Side-chain swaps in a nanobody against a LysR family regulator

The target was a LysR family transcriptional regulator from Corynebacterium glutamicum.

Target sequence: MSIDLRNIELLVAAVDCRSITEGAQAVGLSLSAASSRITALEKKHGVSLLQRLRSGVVPTEAGEVVLIQSRRLLEQADLLTSAFQQHQKRTSNW

Starting nanobody, numbered sequentially along the chain: DVQLQESGGGLVQAGGSLRLSCAASGSTGSIRVMGWWRQAPGKEREFVARIYGGGRPYLADSVKGRFTISIDSAENTLALQMNRLKPEDTAVYYCFARERGKYWGQGTQVTVSS

This is the structural model for those sequences.
């Protein structure tokens, strides 16, 4: 309940794209909504996750650790959706 | 709805190359992310690569430096160039697309013989 997958998807996309703007687009959010969600996530947990460099947005040291777990969480969520897909056409009530 | 059609799988010797393709059709204008997963016999499906709408790729550590992901946005065709293939790359490769929901292709078999 304290972890929202949409916020986790946003965080990962922002880092992968090195841009909050492109990360927001990847999850279907406006830039302002994405910035607000990232700020709220950092405030809620009392930790800075992203930093701005000339080359773009990158994770902080804490952000790196959070991202490792975030990627694993998203991968498990995707495995769950694939399990539903694999059984949609094969399952029947005989 | 989005439909995904994979092609390009086959049998190849270790050290060889293959290029997989995935054509997306249907309501493709809202696709935000495309990518590849694979599933080896007796194993769980695992992430391989994704590419974002701006062209930025992200690849799993196990394939970095050997695989390249790209997209032709004019053709809505995703590609995975696989070089220096190893027997452990043997799997069914699934295309996926993410817009509001997630869509999966039916898969294409890649077999790498030693």
């Amino acid at each position: 309940m304290s972890i929202d997958l949409r916020n986790i998807e946003l965080l990962v996309a922002a880092v992968d794209c090195r841009s909050i703007t492109e990360g927001a687009q990847a999850v279907g959010l406006s830039l302002s909504a994405a910035s607000s969600r990232i700020t709220a996530l950092e405030k809620k947990h009392g930790v800075s996750l992203l930093q701005r460099l000339r080359s773009g947005v990158v994770p902080t040291e804490a952000g790196e650790v959070v991202l490792i777990q975030s990627r694993r969480l998203l991968e498990q969520a995707d495995l769950l959706t694939s399990a539903f897909q694999q059984h949609q056409k094969r399952t029947s009530n005989w | 709805d989005v439909q995904l059609q994979e092609s390009g799988g086959g049998l190849v010797q270790a050290g060889g190359s293959l290029r997989l393709s995935c054509a997306a059709s249907g309501s493709t204008g809202s696709i935000r992310v495309m990518g590849w997963w694979r599933q080896a016999p007796g194993k769980e499906r695992e992430f391989v690569a994704r590419i974002y709408g701006g062209g930025r790729p992200y690849l799993a550590d196990s394939v970095k430096g050997r695989f390249t992901i790209s997209i032709d946005s004019a053709e809505n065709t995703l590609a995975l160039q696989m070089n220096r293939l190893k027997p452990e790359d043997t799997a069914v490769y699934y295309c996926f697309a993410r817009e509001r929901g997630k869509y999966w292709g039916q898969g294409t078999q890649v077999t790498v013989s030693s």

All structures and binding effects here were computed and would need experiments to confirm them.

Mutant 1. With p.Arg50His+p.Arg56Trp in CDR2, the predicted interaction suffered badly. Binder Arg50 had formed a salt bridge with target Asp16, whereas histidine offered only a hydrogen bond. Trp56 still touched target Cys17 but lost Arg18 and the hydrogen bond to the Cys17 backbone. Relief from the like charges of target Arg71 and Arg18 apparently did not compensate.

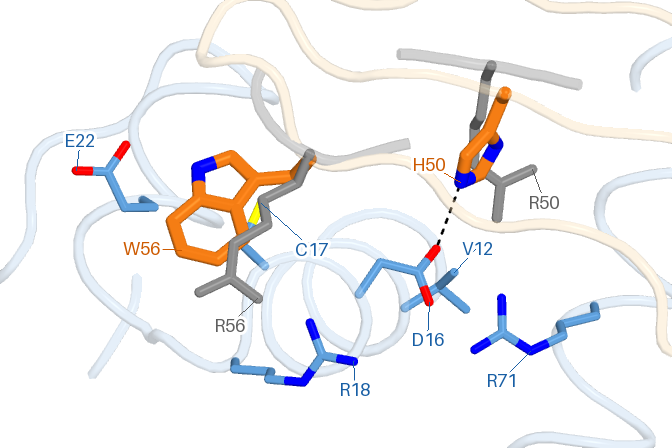
p.Arg50His+p.Arg56Trp near target Asp16, Cys17, Arg18 and Arg71, with old side chains gray, new ones orange and target residues blue. In every panel, a dashed line is a polar contact in that particular model; the discussion ignores those that don't recur across predictions.

Mutant 2. Swapping in p.Tyr58Arg+p.Arg98Pro gave a far weaker predicted binder, which could not be placed reliably. In CDR2, Tyr58 had rested against target Asp16 and Arg71; in CDR3, Arg98 had paired with target Asp78. Repulsion from Arg71, the lost salt bridge or proline's rigid backbone could each have contributed.

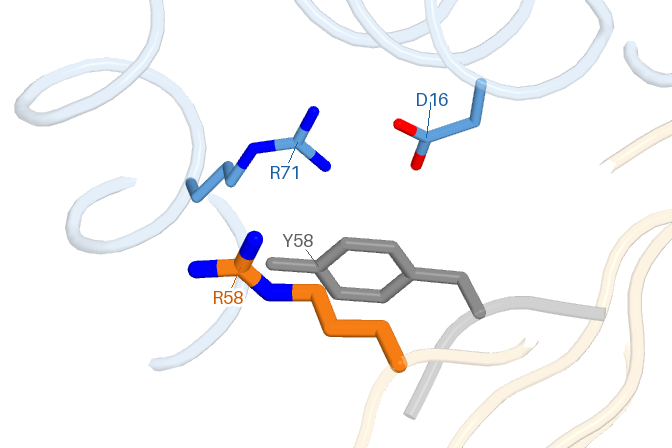
p.Tyr58Arg beside target Asp16 and Arg71.

Mutant 3. Introduced into the parent sequence, p.Val33Leu+p.Tyr58His impaired modelled binding. Val33 in CDR1 had only grazed target Ala26, and leucine found no lasting contact. The smaller ring of His58 retained target Arg71 but lost Asp16, while binder Arg56 left target Cys17, suggesting a looser CDR2.

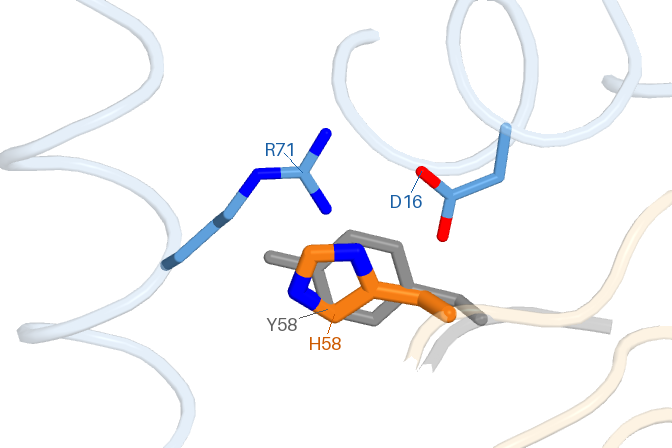
p.Tyr58His beside target Asp16 and Arg71.

Mutant 4. Predicted affinity for p.Tyr52Ser+p.Tyr58Ser fell sharply, and no dependable binding geometry emerged. Tyr52 in CDR2 had covered target Ala13, Asp16, Cys17 and Ala26 while hydrogen-bonding to Asp16. Serines retained hydroxyl groups but probably lacked the reach and surface of the two rings.

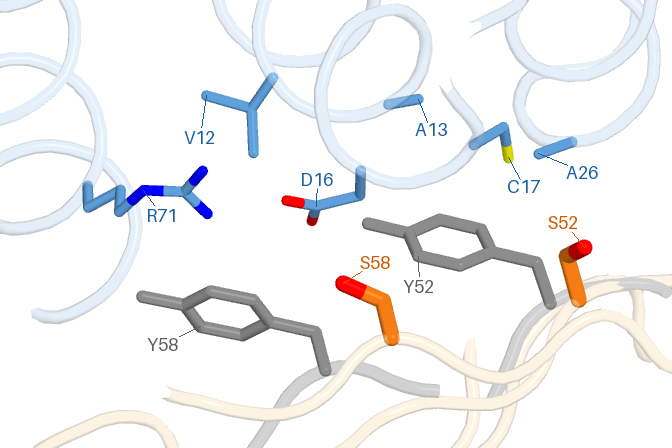
p.Tyr52Ser+p.Tyr58Ser with target Ala13, Asp16, Cys17, Ala26 and Arg71.

Mutant 5. Per the model, p.Gly54Asn+p.Lys102Ser probably raised affinity, and this mutant became the parent sequence. Asn54 in CDR2 reached target Glu22, where glycine had made no stable contact. In CDR3, Ser102 traded lysine's salt bridge with target Asp78 for contact with Thr81. Binder Phe96 now met Asp78 and binder Trp104 hydrogen-bonded to Thr81, so the smaller residue may have let its neighbors settle closer.

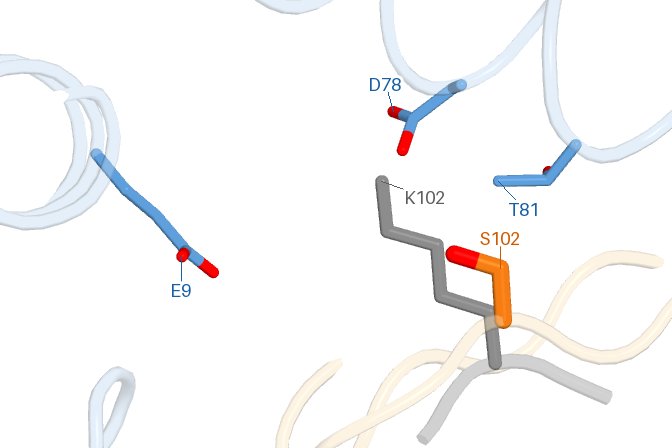
p.Lys102Ser with target Glu9, Asp78 and Thr81.

Mutant 6. The modelled interaction suffered greatly with p.Arg32Lys+p.Arg98Phe, leaving the binder's position uncertain. In the parent sequence, Arg32 of CDR1 lay along target Ala26, Val27 and Gly28 and hydrogen-bonded to the Gln25 backbone, while Arg98 bridged target Glu9 and Asp78. Lysine preserved charge without arginine's flat tip, and phenylalanine could not pair with either acid.

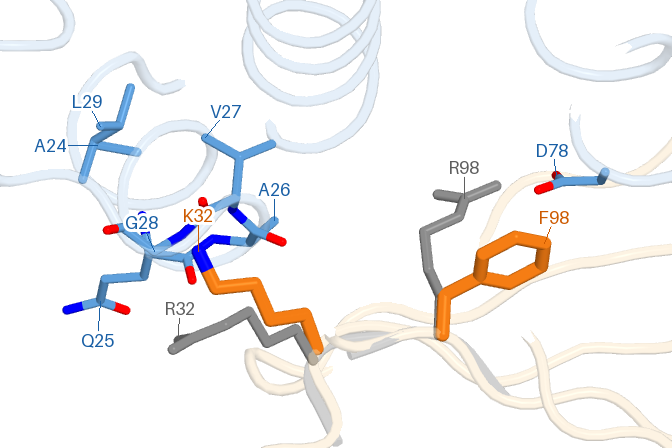
p.Arg32Lys+p.Arg98Phe overlaid on the parent sequence's pose, with target Gln25 to Gly28 and Asp78.

Mutant 7. With p.Arg32Tyr+p.Asn54Ser swapped in, the nanobody was predicted to bind much more weakly. Tyr32 lay against target Gln25, Ala26 and Gly28 but lost Val27 and the backbone hydrogen bond. Ser54 kept target Glu22 and added a hydrogen bond to it, making position 32 the likelier, though unproven, cause.

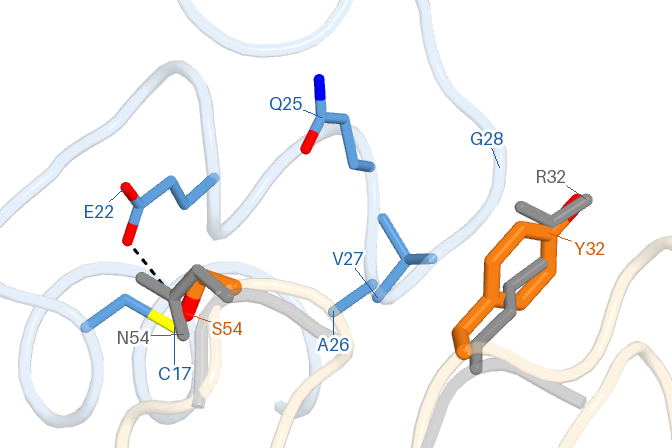
p.Arg32Tyr+p.Asn54Ser with target Glu22 and Gln25 to Gly28.

Mutant 8. Placed in the parent sequence, p.Tyr52Phe+p.Arg98Glu severely impaired predicted binding, and no convincing complex formed. Phe52 lacked the hydroxyl for bonding to target Asp16, and Glu98 put a negative charge where arginine had engaged target Glu9 and Asp78. Either might have been enough.

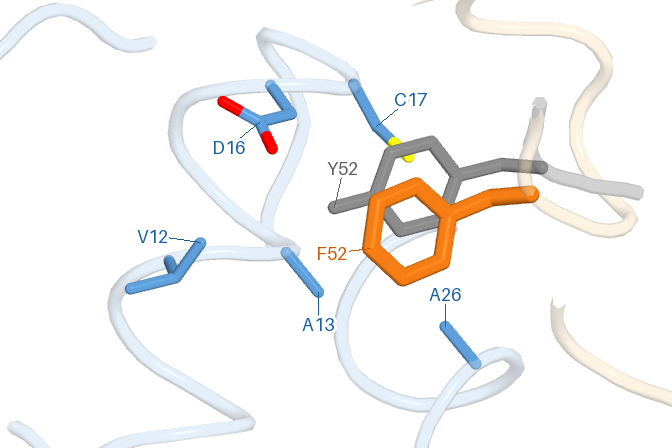
p.Tyr52Phe overlaid on the parent sequence's pose, with target Ala13, Asp16, Cys17 and Ala26.

Mutant 9. Predicted affinity for p.Arg32Ser+p.Tyr58Leu dropped steeply. Ser32 reached only target Ala26, hydrogen-bonding to its backbone, and Leu58 held target Asp16 but not Arg71. Binder framework residues Trp37 and Phe47 lost target Asp78 and Glu75, respectively. New hydrogen bonds elsewhere seemingly could not replace this packing.

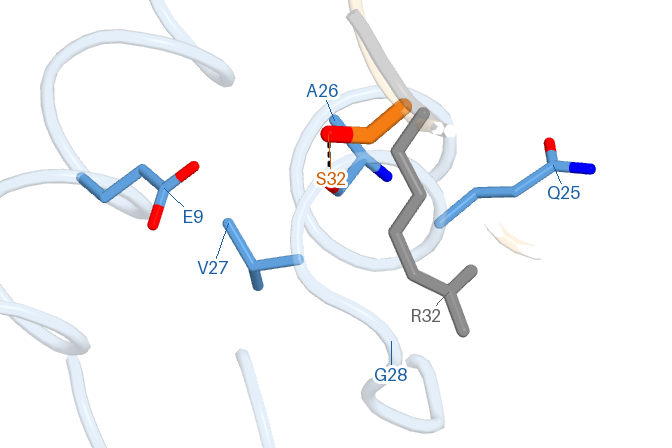
p.Arg32Ser with target Glu9 and Gln25 to Gly28.

Mutant 10. According to the model, p.Pro57Thr+p.Arg100Asp probably boosted affinity, and both swaps entered the parent sequence. Neither position 57 in CDR2 nor 100 in CDR3 touched the target consistently before or after, and binder Arg56 even lost its hydrogen bond to the target Cys17 backbone. The contacts did not explain the gain.

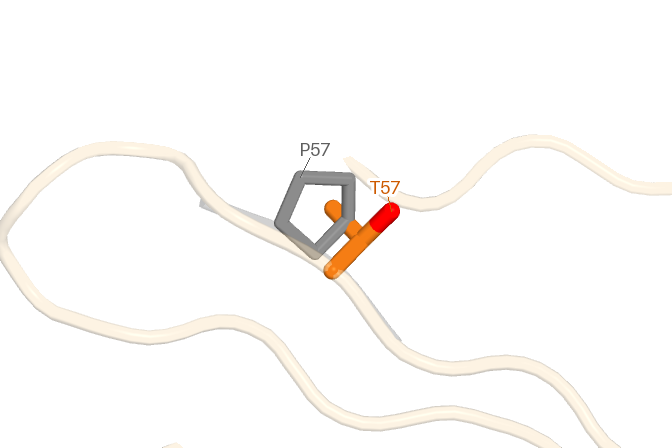
p.Pro57Thr, with no target residue near enough to draw.

Mutant 11. The predicted interaction was essentially unaffected by p.Gly53Ser+p.Arg56Ala in CDR2, so the parent sequence stayed. Position 53 remained without a stable contact. Ala56 kept target Cys17 and shed both packing and like-charge proximity with target Arg18, effects that may have cancelled. Arg56 thus looked dispensable, pointing to the loss of Arg50 or tryptophan's bulk in mutant 1.

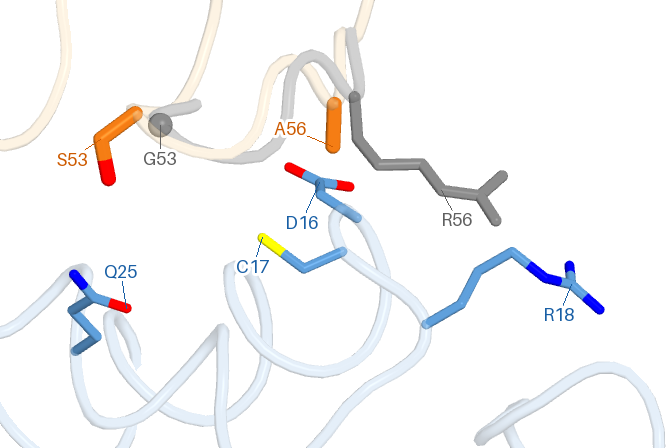
p.Gly53Ser+p.Arg56Ala with target Asp16, Cys17, Arg18 and Gln25.

Mutant 12. Swapping p.Phe96Tyr+p.Ser102Asp into CDR3 left a weaker predicted binder. Tyr96 replaced packing against target Asp78 with a hydrogen bond. Asp102 kept target Thr81 and bonded to Gln85 through its backbone, but brought a negative charge near Asp78, a plausible penalty.

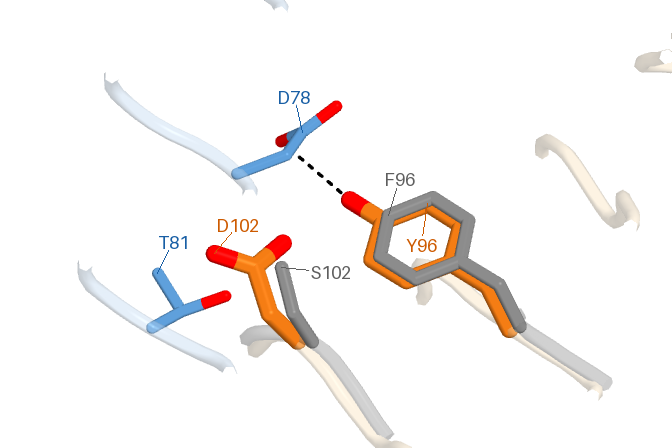
p.Phe96Tyr+p.Ser102Asp beside target Asp78 and Thr81.

Mutant 13. Added to the parent sequence, p.Tyr58His+p.Arg98Asn greatly impaired computed binding. This time His58 retained target Asp16 and Arg71, even hydrogen-bonding to the latter. Short, neutral Asn98 lost the salt bridges to target Glu9 and Asp78, and binder Trp104 lost its bond to target Thr81. The larger drop than in mutant 3 implicated Arg98, although the backgrounds differed.

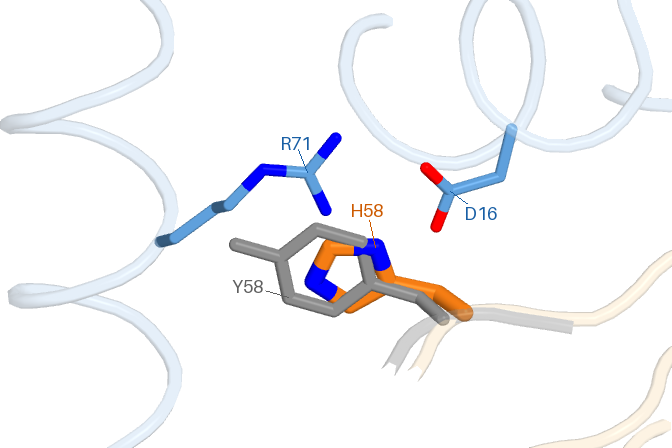
p.Tyr58His beside target Asp16 and Arg71.

Mutant 14. Predicted affinity for p.Asn54Gly+p.Ser102Lys stayed about the same, and the parent sequence was retained. Gly54 scarcely reached target Glu22. Lys102 regained its salt bridge with target Asp78 while binder Arg98 lost its own, perhaps an even exchange. Since this reversed mutant 5 at little cost, that earlier gain seemed dependent on context or uncertain.

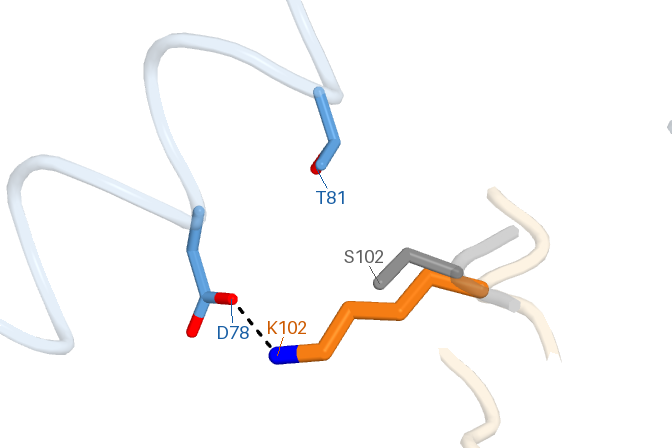
p.Ser102Lys beside target Asp78 and Thr81.

Mutant 15. Per the model, p.Phe96Val+p.Ser102Tyr probably lowered affinity. Val96 no longer reached target Asp78. Tyr102 left target Thr81 to pack against and hydrogen-bond with Asp78, possibly displacing binder Arg98, whose salt bridge there disappeared. Mutant 14 had tolerated that loss, so the missing Phe96 ring may also have mattered.

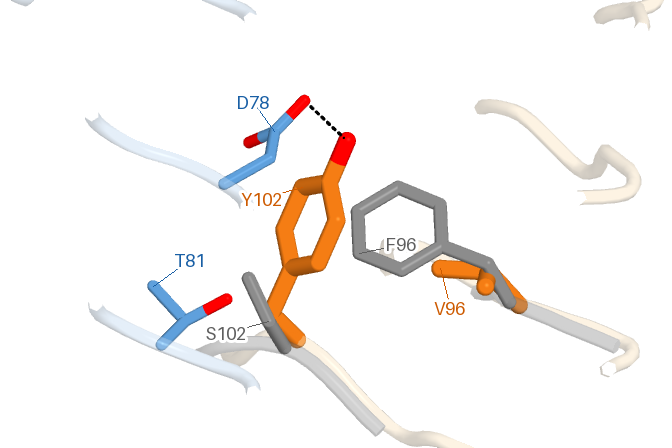
p.Phe96Val+p.Ser102Tyr beside target Asp78 and Thr81.

Mutant 16. With p.Tyr52Phe+p.Asn54Glu, the predicted interaction suffered heavily, and the binder had no trustworthy placement. Phe52 again lacked the hydroxyl for target Asp16, while Glu54 introduced an acid where asparagine had touched target Glu22. A lost hydrogen bond and repulsion were both plausible causes.

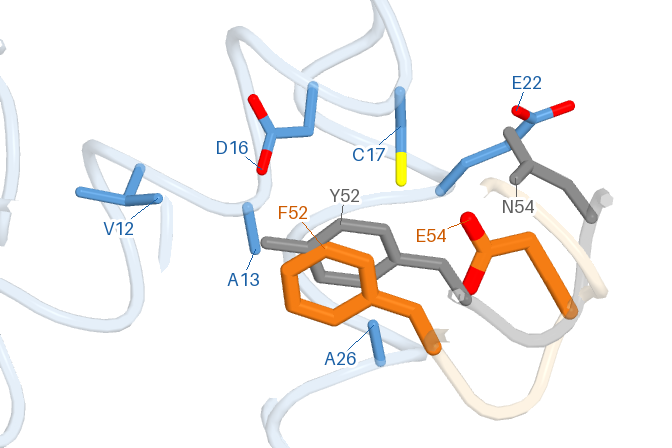
p.Tyr52Phe+p.Asn54Glu with target Ala13, Asp16, Cys17, Glu22 and Ala26.

The best design was mutant 10, carrying p.Gly54Asn+p.Pro57Thr+p.Arg100Asp+p.Lys102Ser. It was predicted to bind far better than the starting nanobody, with moderate confidence in the modelled interface.

Final sequence: DVQLQESGGGLVQAGGSLRLSCAASGSTGSIRVMGWWRQAPGKEREFVARIYGNGRTYLADSVKGRFTISIDSAENTLALQMNRLKPEDTAVYYCFAREDGSYWGQGTQVTVSS

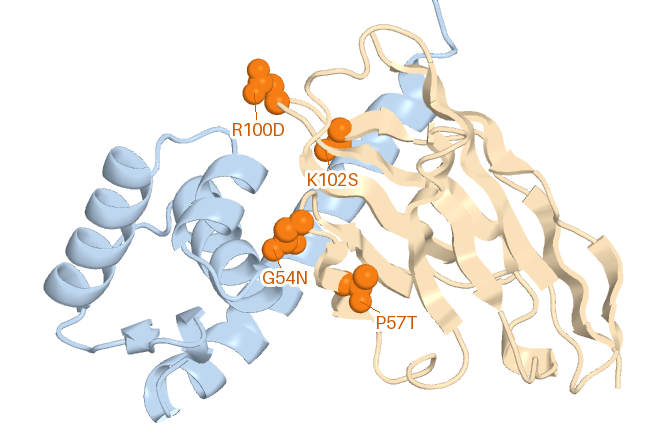
The final complex, with the target pale blue, the binder pale orange and side chains differing from the start as orange spheres.

Although paired swaps left individual contributions uncertain, the predictions favored tyrosines at binder positions 52 and 58 around target Asp16, with Arg50 supplying a salt bridge. They favored Arg32 along target Ala26 to Gly28, Arg98 between target Glu9 and Asp78, and Phe96 against Asp78. Framework residues Trp37, Arg45, Phe47 and Trp104, never varied, covered the target helix from Glu75 to Gln85. Position 56 accepted alanine, positions 54 and 102 accepted asparagine with serine or glycine with lysine, and Thr57 with Asp100 was favored without direct contact. The predictions argued against replacing those tyrosines or the arginines at 32, 50 and 98, even conservatively, and against placing acids beside target Glu22 or Asp78.